Shaping a nanobody against diamine acetyltransferase 1

A phenylalanine on one strand of diamine acetyltransferase 1 offers a binder two things at once: a backbone to hydrogen-bond with and an aromatic ring to lean against. The binder here is a nanobody. Every structure is predicted, and each outcome comes from a computed assessment of the interface rather than a measurement.

Target sequence: MGCFSSCISWDPLITGHSIVGFAMYYFTYDPWIGKLLYLEDFFVMSDYRGFGIGSEILKNLSQVAMKCRCSSMHFLVAEWNEPSINFYKRRGASDLSSEEGWRLFKIDKEYLLKMAAEE

Starting nanobody: EVQLVESGGGLVQPGRSLTLSCAASGFTVGDYLMGWYRQAPGKQRELVAAISNHSTVYADSVKGRFTISRDNAKNSIYLQMNSLRPEDTALYYCARFNNLILGGEEDYWGQGTQVTVSS

In silico complex, binder last:
Amino acid sequence: MGCFSSCISWDPLITGHSIVGFAMYYFTYDPWIGKLLYLEDFFVMSDYRGFGIGSEILKNLSQVAMKCRCSSMHFLVAEWNEPSINFYKRRGASDLSSEEGWRLFKIDKEYLLKMAAEE
Amino acid sequence: EVQLVESGGGLVQPGRSLTLSCAASGFTVGDYLMGWYRQAPGKQRELVAAISNHSTVYADSVKGRFTISRDNAKNSIYLQMNSLRPEDTALYYCARFNNLILGGEEDYWGQGTQVTVSS
């Protein structure tokens, strides 16, 4: 089960409590560096961008990570999503694929079933 | 091509229930953060609920009354709306979210289905 952190923020023209952005995350472990916060989903409504909401959510996540003694925060960003990549890089993220040469692979369920049935 | 088709809206009395459906084509719903927005006349749209593989998130105004769900076999998501109130009156949109912080990236949504709650 994942966790989430949300930002309830005021639009200058609207009063009340609305979710304008959120992050879904969970904890995992890396054998070399220990406990990690894995950021699964991170979203800010387009109507509310430019108000620092993404930075606020990341600050809150960083506080969670430190309280839980995580070594780092890991996440995937689609290669075409340059605005998000730049957002993360401005905040100290490094691109492990280009810098260390790792690749993410998937084996879908149909092939897992096929391999499990091999004799 | 990506398509999202909402259905299930209507006119109902306060306290009643509705189920909204969203049939997706051109992609697999299980691979994305999916959810529902709503927009009442003269108001900004607001996030109602979102679902990923790990978590759900709900607007505070609908927690305990609305439930988002997903049926991968039908490539569809649903919004069960119980204990409907007049303030739930809105045009409801199914959406596929870019689950990363967007620097102005577009997302996909349908044309919406109207829910009207009145006595």

Numbering is sequential along each chain, with no antibody scheme. Target residues are marked as such, and all others belong to the nanobody.

In the starting design, which is the first running best, Leu100 and Ile101 of CDR3 meet that phenylalanine, target Phe42. Leu33, Leu47, Val57 and Phe97 cover a hydrophobic patch formed by target Phe22, Met24 and Phe43. Ser52 and Asn99 hydrogen-bond to target Asp41, and Arg45 forms a salt bridge with target Asp47.

1. Problem: What does L33V/S55K/A59G do to the starting design? Solution: It is predicted to be harmful. Leu33 normally rests on target Phe22 and Phe43, Ser55 lies against target Met24, and Ala59 grazes target Ile19. The mutant has no reliable pose, so a shorter reach at 33 and a new charge beside the methionine are only possible causes.

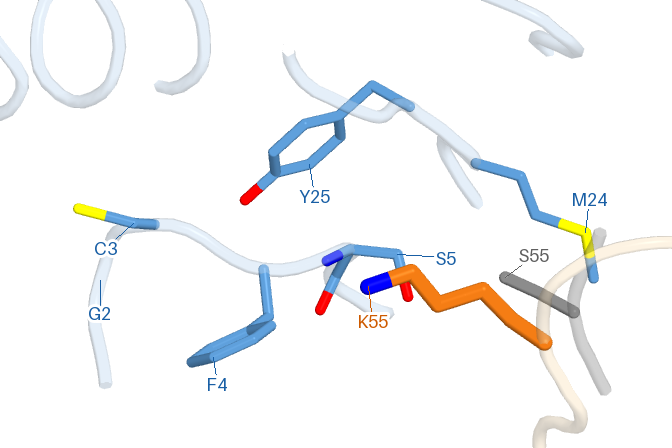
S55K near target Met24 and Tyr25, with the old side chain gray, the new one orange and target residues blue. Only one of the repeated predictions is pictured each time, with dashes for its possible hydrogen bonds; the description keeps to bonds found in a majority of the models.

2. Problem: How does S55F/V57T/N98F fare? Solution: This mutant is predicted to be harmful too, and cannot be placed with confidence. Val57 sits on target Phe22 and Met24, where threonine's hydroxyl may be unwelcome. The new rings might also crowd target Met24 and Phe43, the respective neighbors of Ser55 and Asn98.

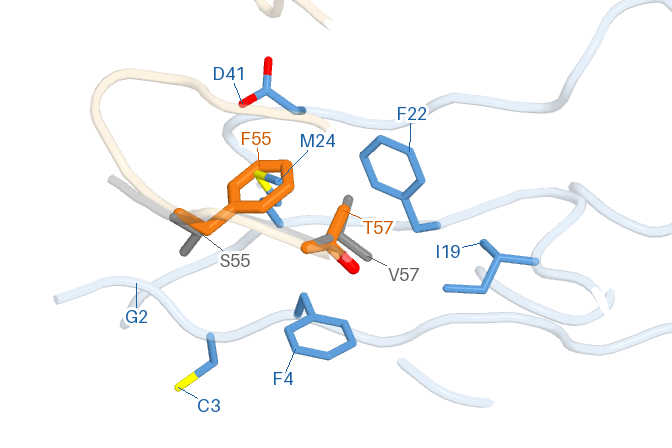
V57T/S55F laid onto the earlier pose, with target Ile19, Phe22 and Met24.

3. Problem: What follows from H54F/G103N? Solution: The pair is predicted to be harmless, ranking about level with the running best, and is not kept. Phe54 lies against target Glu40 as histidine does. Asn103 brushes target Arg49, Asn81, Pro83 and Ser84, where glycine has no steady partner, while Asp60 comes near the like-charged target Asp11. These small effects may cancel.

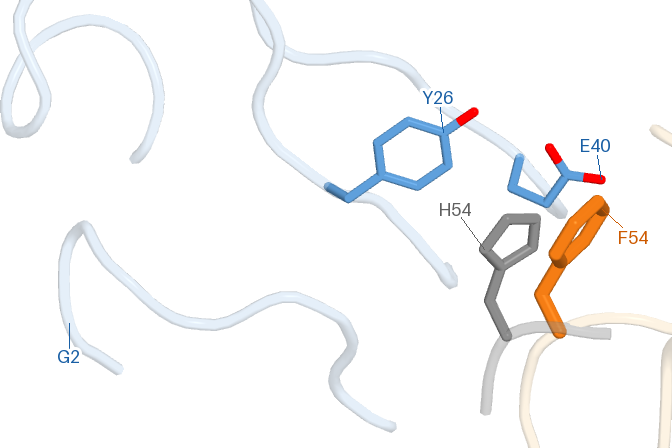
H54F beside target Tyr26 and Glu40.

4. Problem: What does L33Y do on its own? Solution: It is predicted to be harmful. Leucine fits against target Phe22 and Phe43, whereas the tyrosine mutant yields no dependable pose. This single substitution isolates the position, and suggests that the patch has little room for a rigid ring with a polar tip.

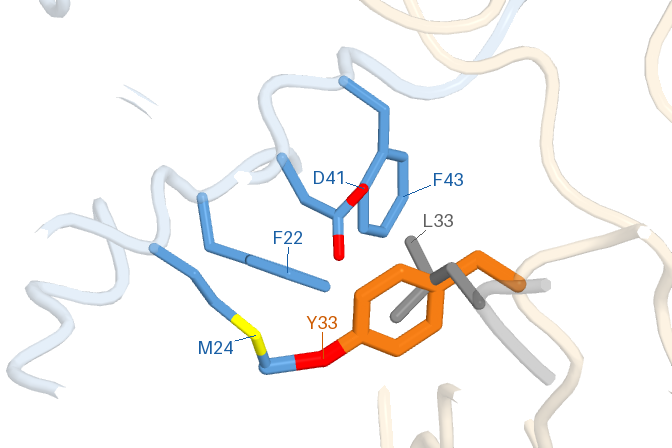
L33Y with target Phe22, Met24, Asp41 and Phe43.

5. Problem: Where does S52M/L102W/G103V rank? Solution: Predicted to be harmful, it falls below the running best. Methionine lacks the hydroxyl that links Ser52 to target Asp41. Leu102 only skims target Asn81 and Gly103 has no regular contact, so added bulk there may disturb the loop. Without a trustworthy pose, both explanations stay tentative.

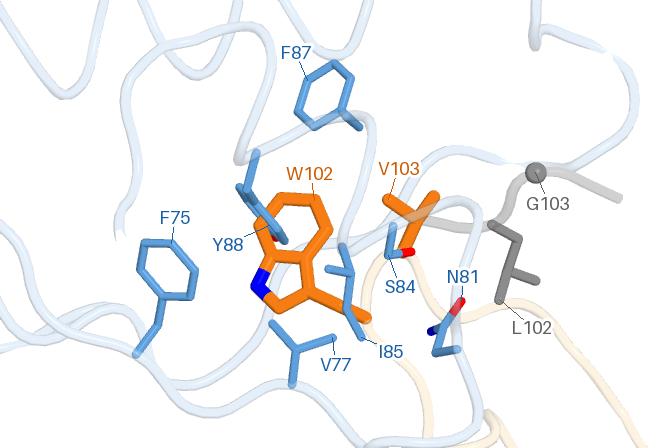
L102W/G103V laid onto the earlier pose, with target Phe75, Asn81, Ser84 and Tyr88.

6. Problem: What happens with N99F/L100T in CDR3? Solution: The pair is predicted to be harmful, and its placement is uncertain. A phenylalanine side chain cannot reproduce the hydrogen bond from Asn99 to target Asp41. Leu100 pairs backbone to backbone with target Phe42, which threonine could do in principle, though its branching might alter the local shape.

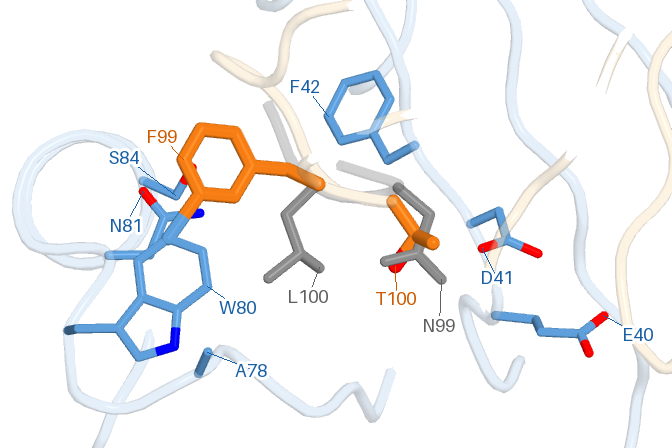
L100T/N99F with target Glu40, Asp41, Phe42 and Asn81.

7. Problem: How does A50H/N99D/G104R compare? Solution: It is predicted to be harmful, with no convincing pose. Asp99 would put a negative charge beside target Asp41, plausibly turning a hydrogen bond into repulsion. Histidine also needs more space than Ala50, which just reaches target Phe22 and Met24. Gly104 has no steady contact to lose.

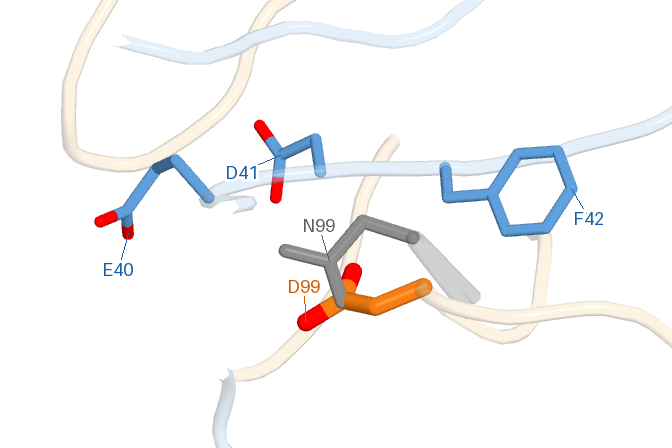
N99D beside target Glu40, Asp41 and Phe42.

8. Problem: What comes of exchanging isomers with I101L? Solution: The substitution is predicted to be helpful and gives a new running best. Ile101 contacts only target Phe42, but Leu101 nestles among target Leu39, Asp41, Phe42, Phe75 and Tyr88. Its backbone also hydrogen-bonds to the backbone of target Ala78 and to target Asn81. Moving the branch one carbon outward appears to let the residue settle into this largely hydrophobic pocket.

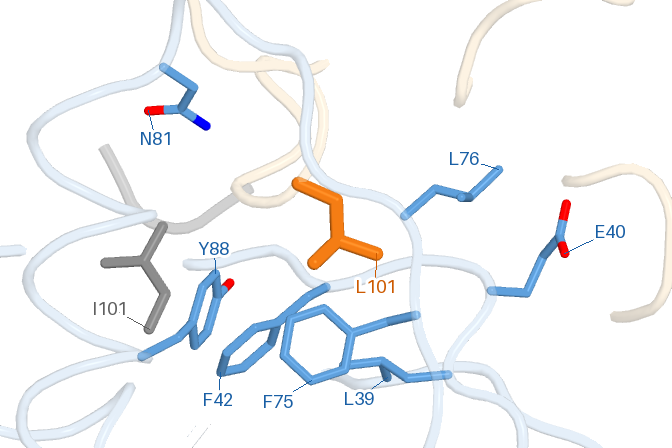
I101L, with the old binder laid onto the new pose, among target Leu39, Phe42, Phe75 and Tyr88.

9. Problem: With Leu101 in place, what does F97L/L102G do? Solution: It is predicted to be helpful, and both substitutions carry forward. Leu97 keeps the contact with target Phe43, and the backbone hydrogen bond at 102 moves from target Trp80 to target Asn81, which Leu100 and Leu101 release. Leu47 now reaches target Phe43, Ala59 target Ile19, and Leu101 target Glu40. The smaller side chains may let the surfaces sit closer, though neither is tested alone.

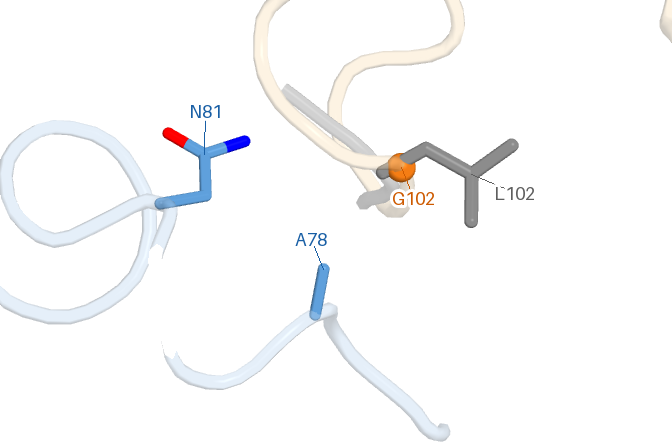
L102G near target Ala78 and Asn81.

10. Problem: What is the effect of L33F/Y58L? Solution: This mutant is predicted to be very harmful. Phe33 retains leucine's partners, target Phe22, Asp41 and Phe43, and position 58 still only grazes target Ile19. In CDR3, Asn99 loses its packing against target Asp41 and Gly103 its backbone bond to target Trp80, while other backbone bonds form. These mixed changes do not explain so large a drop.

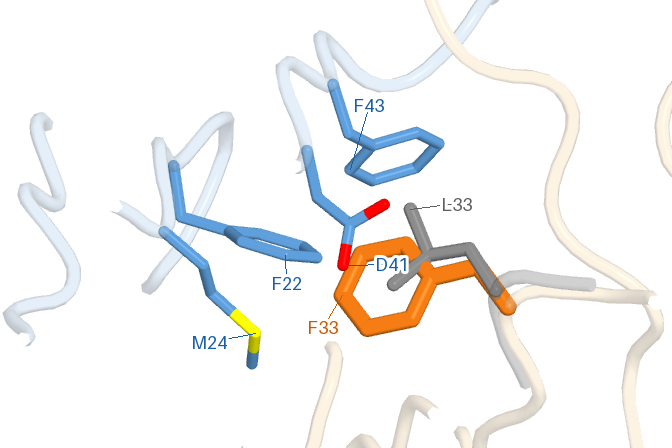
L33F with target Phe22, Met24, Asp41 and Phe43.

11. Problem: How does the running best respond to L33V/H54N? Solution: The pair is predicted to be strongly harmful. Val33 touches target Asp41 but no longer reaches target Phe22 or Phe43, and Leu47 loses target Phe43 as well. Asn54 gives up histidine's contact with target Glu40. Both replacements look too small for their places, so either could contribute.

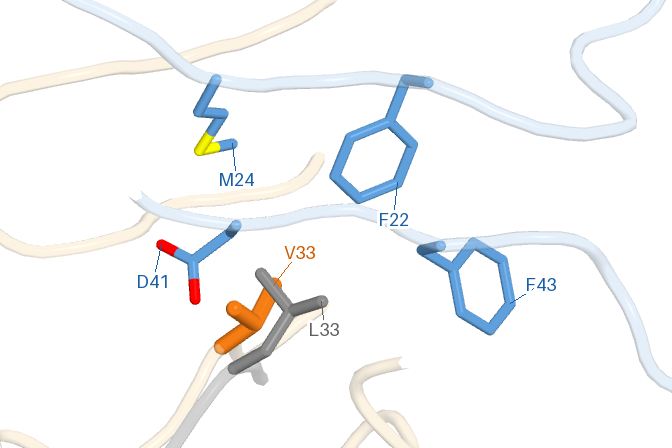
L33V with target Phe22, Met24, Asp41 and Phe43.

12. Problem: What results from S52Y/Y58T/L101I? Solution: It is predicted to be harmful by a wide margin. Tyr52 lies against target Met24, Glu40 and Asp41 but loses serine's hydrogen bond to the aspartate. Ile101 drops target Glu40 and Tyr88, and Asn99 loses its bond to the backbone of target Phe42. Thr58 stays peripheral. Mutant 8 suggests that isoleucine accounts for part of the decline.

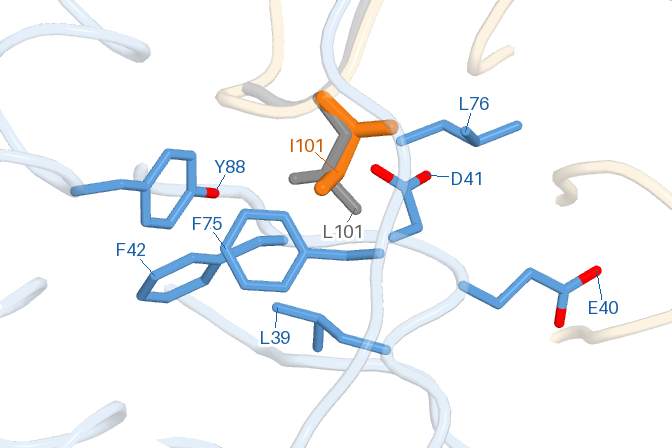
L101I among target Leu39, Glu40, Phe42, Phe75 and Tyr88.

13. Problem: Where does N53S/G103E rank? Solution: Predicted to be helpful, it becomes the running best. Ser53 just reaches target Glu40, where asparagine has no steady contact, and Glu103 rests against target Trp80 in place of glycine's backbone hydrogen bond. The benefit may be indirect, since Asn98 now lies on target Phe43 and hydrogen-bonds to target Arg49 and the backbone of target Val44.

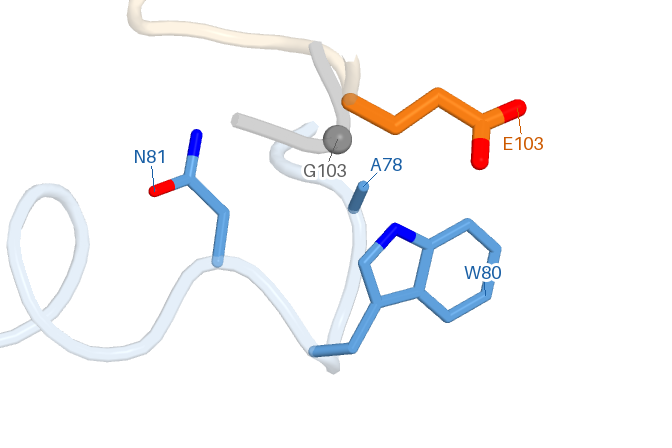
G103E near target Ala78, Trp80 and Asn81.

14. Problem: What does L33V/A50R/L97N do? Solution: It is predicted to be severely harmful, and no reliable pose emerges. Leu33 and Ala50 both contact target Phe22, while Leu97 covers target Phe43. Shortening one side chain and making the others charged or polar probably spoils the match with this aromatic surface, although the effects cannot be separated.

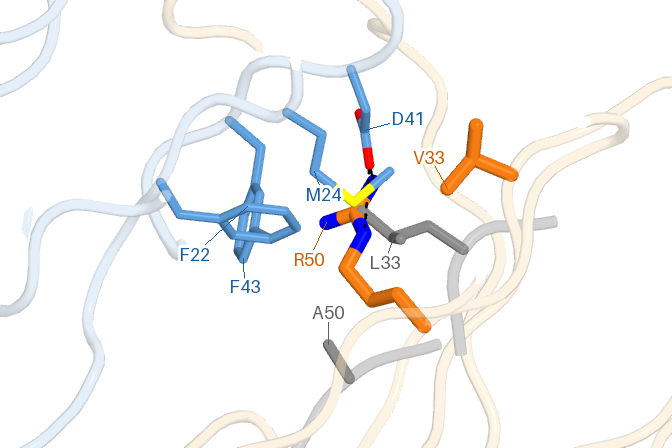
A50R/L33V with target Phe22, Met24, Asp41 and Phe43.

15. Problem: How does E103G/E105L/D107E fare? Solution: The set is predicted to be helpful and is kept, returning position 103 to glycine. Glu105 only skims target Arg49, Asn81 and Ser84, whereas Leu105 presses against target Arg49 and Pro83. The proline ring and arginine's aliphatic stem may suit a nonpolar partner. Gly103 has less contact with target Trp80, Glu107 remains marginal, and a backbone bond to target Asn81 passes from Gly102 to Asn99. Leu105 is a plausible contributor, but no mutant isolates it.

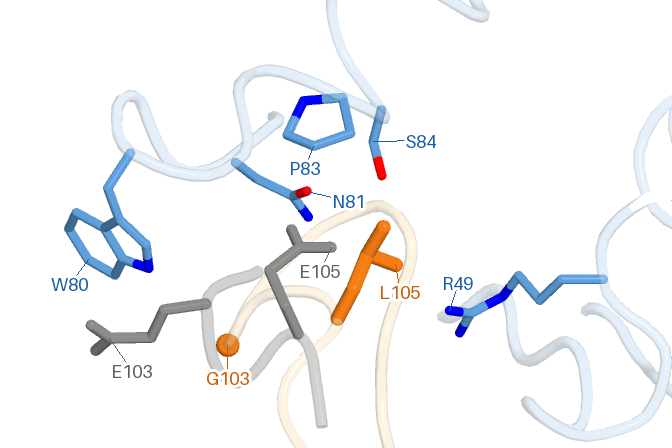
E105L/E103G with target Arg49, Trp80, Asn81 and Pro83.

16. Problem: What follows from Y58I/N98G/L101I? Solution: This combination is predicted to be harmful. Gly98 loses asparagine's hydrogen bonds to target Val44 and Arg49. Ile101 keeps the pocket contacts this time but forfeits the backbone pairing with target Ala78, while position 58 still only brushes target Ile19. Gln44 also releases target Tyr48. New backbone bonds from Gly102 and Gly103 apparently do not make up the difference.

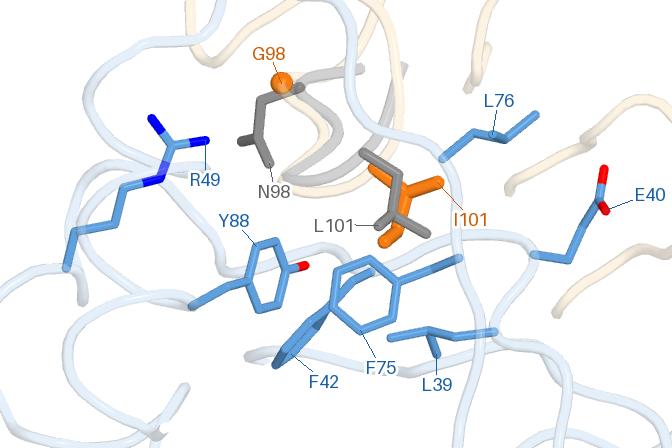
L101I/N98G with target Phe42, Arg49, Phe75 and Tyr88.

17. Problem: What happens when L100F/L105Y makes two leucines aromatic? Solution: The mutant is predicted to be very harmful. Phe100 keeps its backbone hydrogen bonds and its contacts with target Phe42 and Val44, but loses target Phe87. Tyr105 meets target Arg49 and Pro83 as leucine does, and some contacts form elsewhere. Rigid rings may fit less well, but the contacts hardly account for the size of the fall.

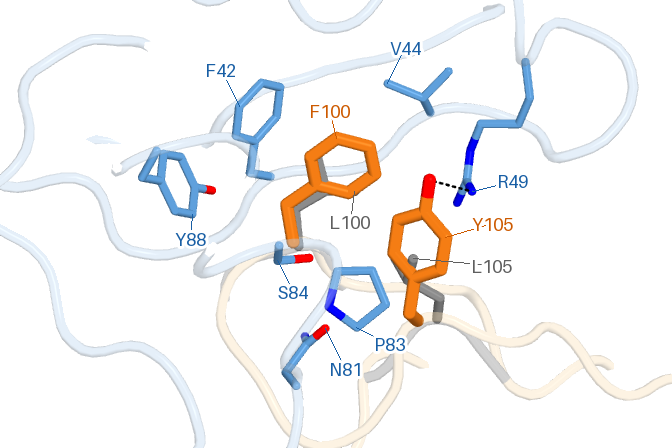
L100F/L105Y with target Phe42, Val44, Arg49 and Pro83.

18. Problem: How does V57L/N98G/N99S compare? Solution: It is predicted to be strongly harmful. Leu57 stays on target Phe22 but trades target Met24 for target Trp10. Gly98 again loses the bonds to target Val44 and Arg49. Ser99 still hydrogen-bonds to target Asp41 but misses the backbone of target Phe42. Thinning this polar network may loosen CDR3, with an unknown contribution from Leu57.

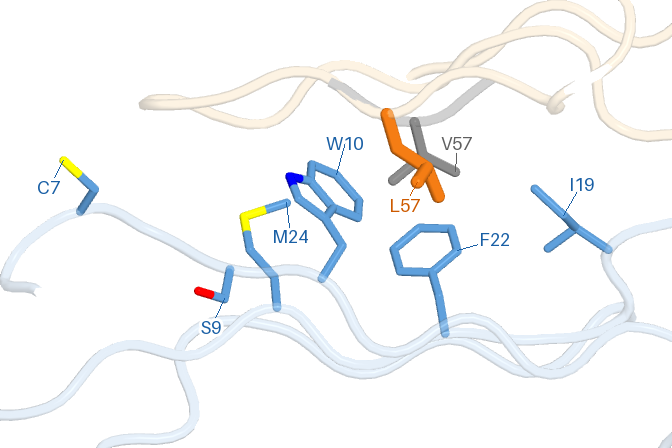
V57L with target Trp10, Ile19, Phe22 and Met24.

The best design overall is mutant 15, which is predicted to be far better than the start. It carries N53S/F97L/I101L/L102G/E105L/D107E, and its interface is modelled with confidence.

Final nanobody: EVQLVESGGGLVQPGRSLTLSCAASGFTVGDYLMGWYRQAPGKQRELVAAISSHSTVYADSVKGRFTISRDNAKNSIYLQMNSLRPEDTALYYCARLNNLLGGGLEEYWGQGTQVTVSS

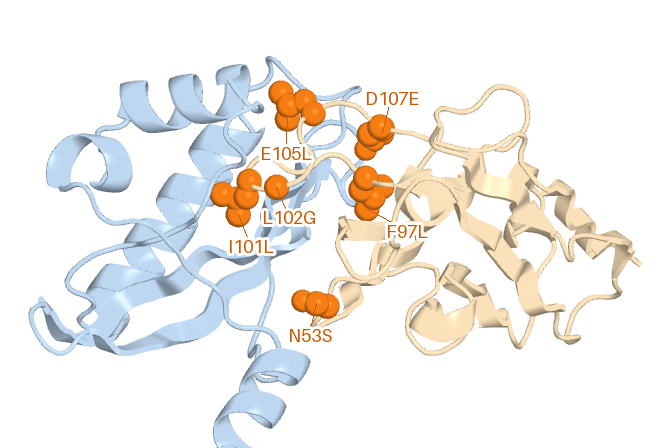
The whole final complex, with the target pale blue, the binder pale orange and side chains that differ from the start as orange spheres.

Against this target, the predictions favor a CDR3 that combines hydrogen bonding with aliphatic packing. Leucine at 101 has the clearest support, occupying the pocket of target Leu39, Phe42, Phe75 and Tyr88. Leu100 pairs with the backbone of target Phe42 and reaches target Val44 and Phe87. Neutral amides at 98 and 99 tie the loop to the target's strand backbone and to target Asp41 and Arg49. Leu97, Gly102 and Leu105 belong to favored combinations, though their separate contributions are unknown.

Over target Phe22, Met24 and Phe43, the predictions favor small to medium nonpolar side chains: Leu33, Leu47, Ala50, Val57 and Leu97. Polar partners border this patch, with His54 at target Glu40, Gln44 at target Tyr48 and Arg45 at target Asp47.

The predictions argue directly against tyrosine at 33 and isoleucine at 101. On the less certain evidence of combined substitutions, they also favor avoiding valine or phenylalanine at 33, charged or polar replacements over the hydrophobic patch, bulky residues at 52, glycine at 98, the loss of asparagine at 99, and aromatic rings at 100 and 105.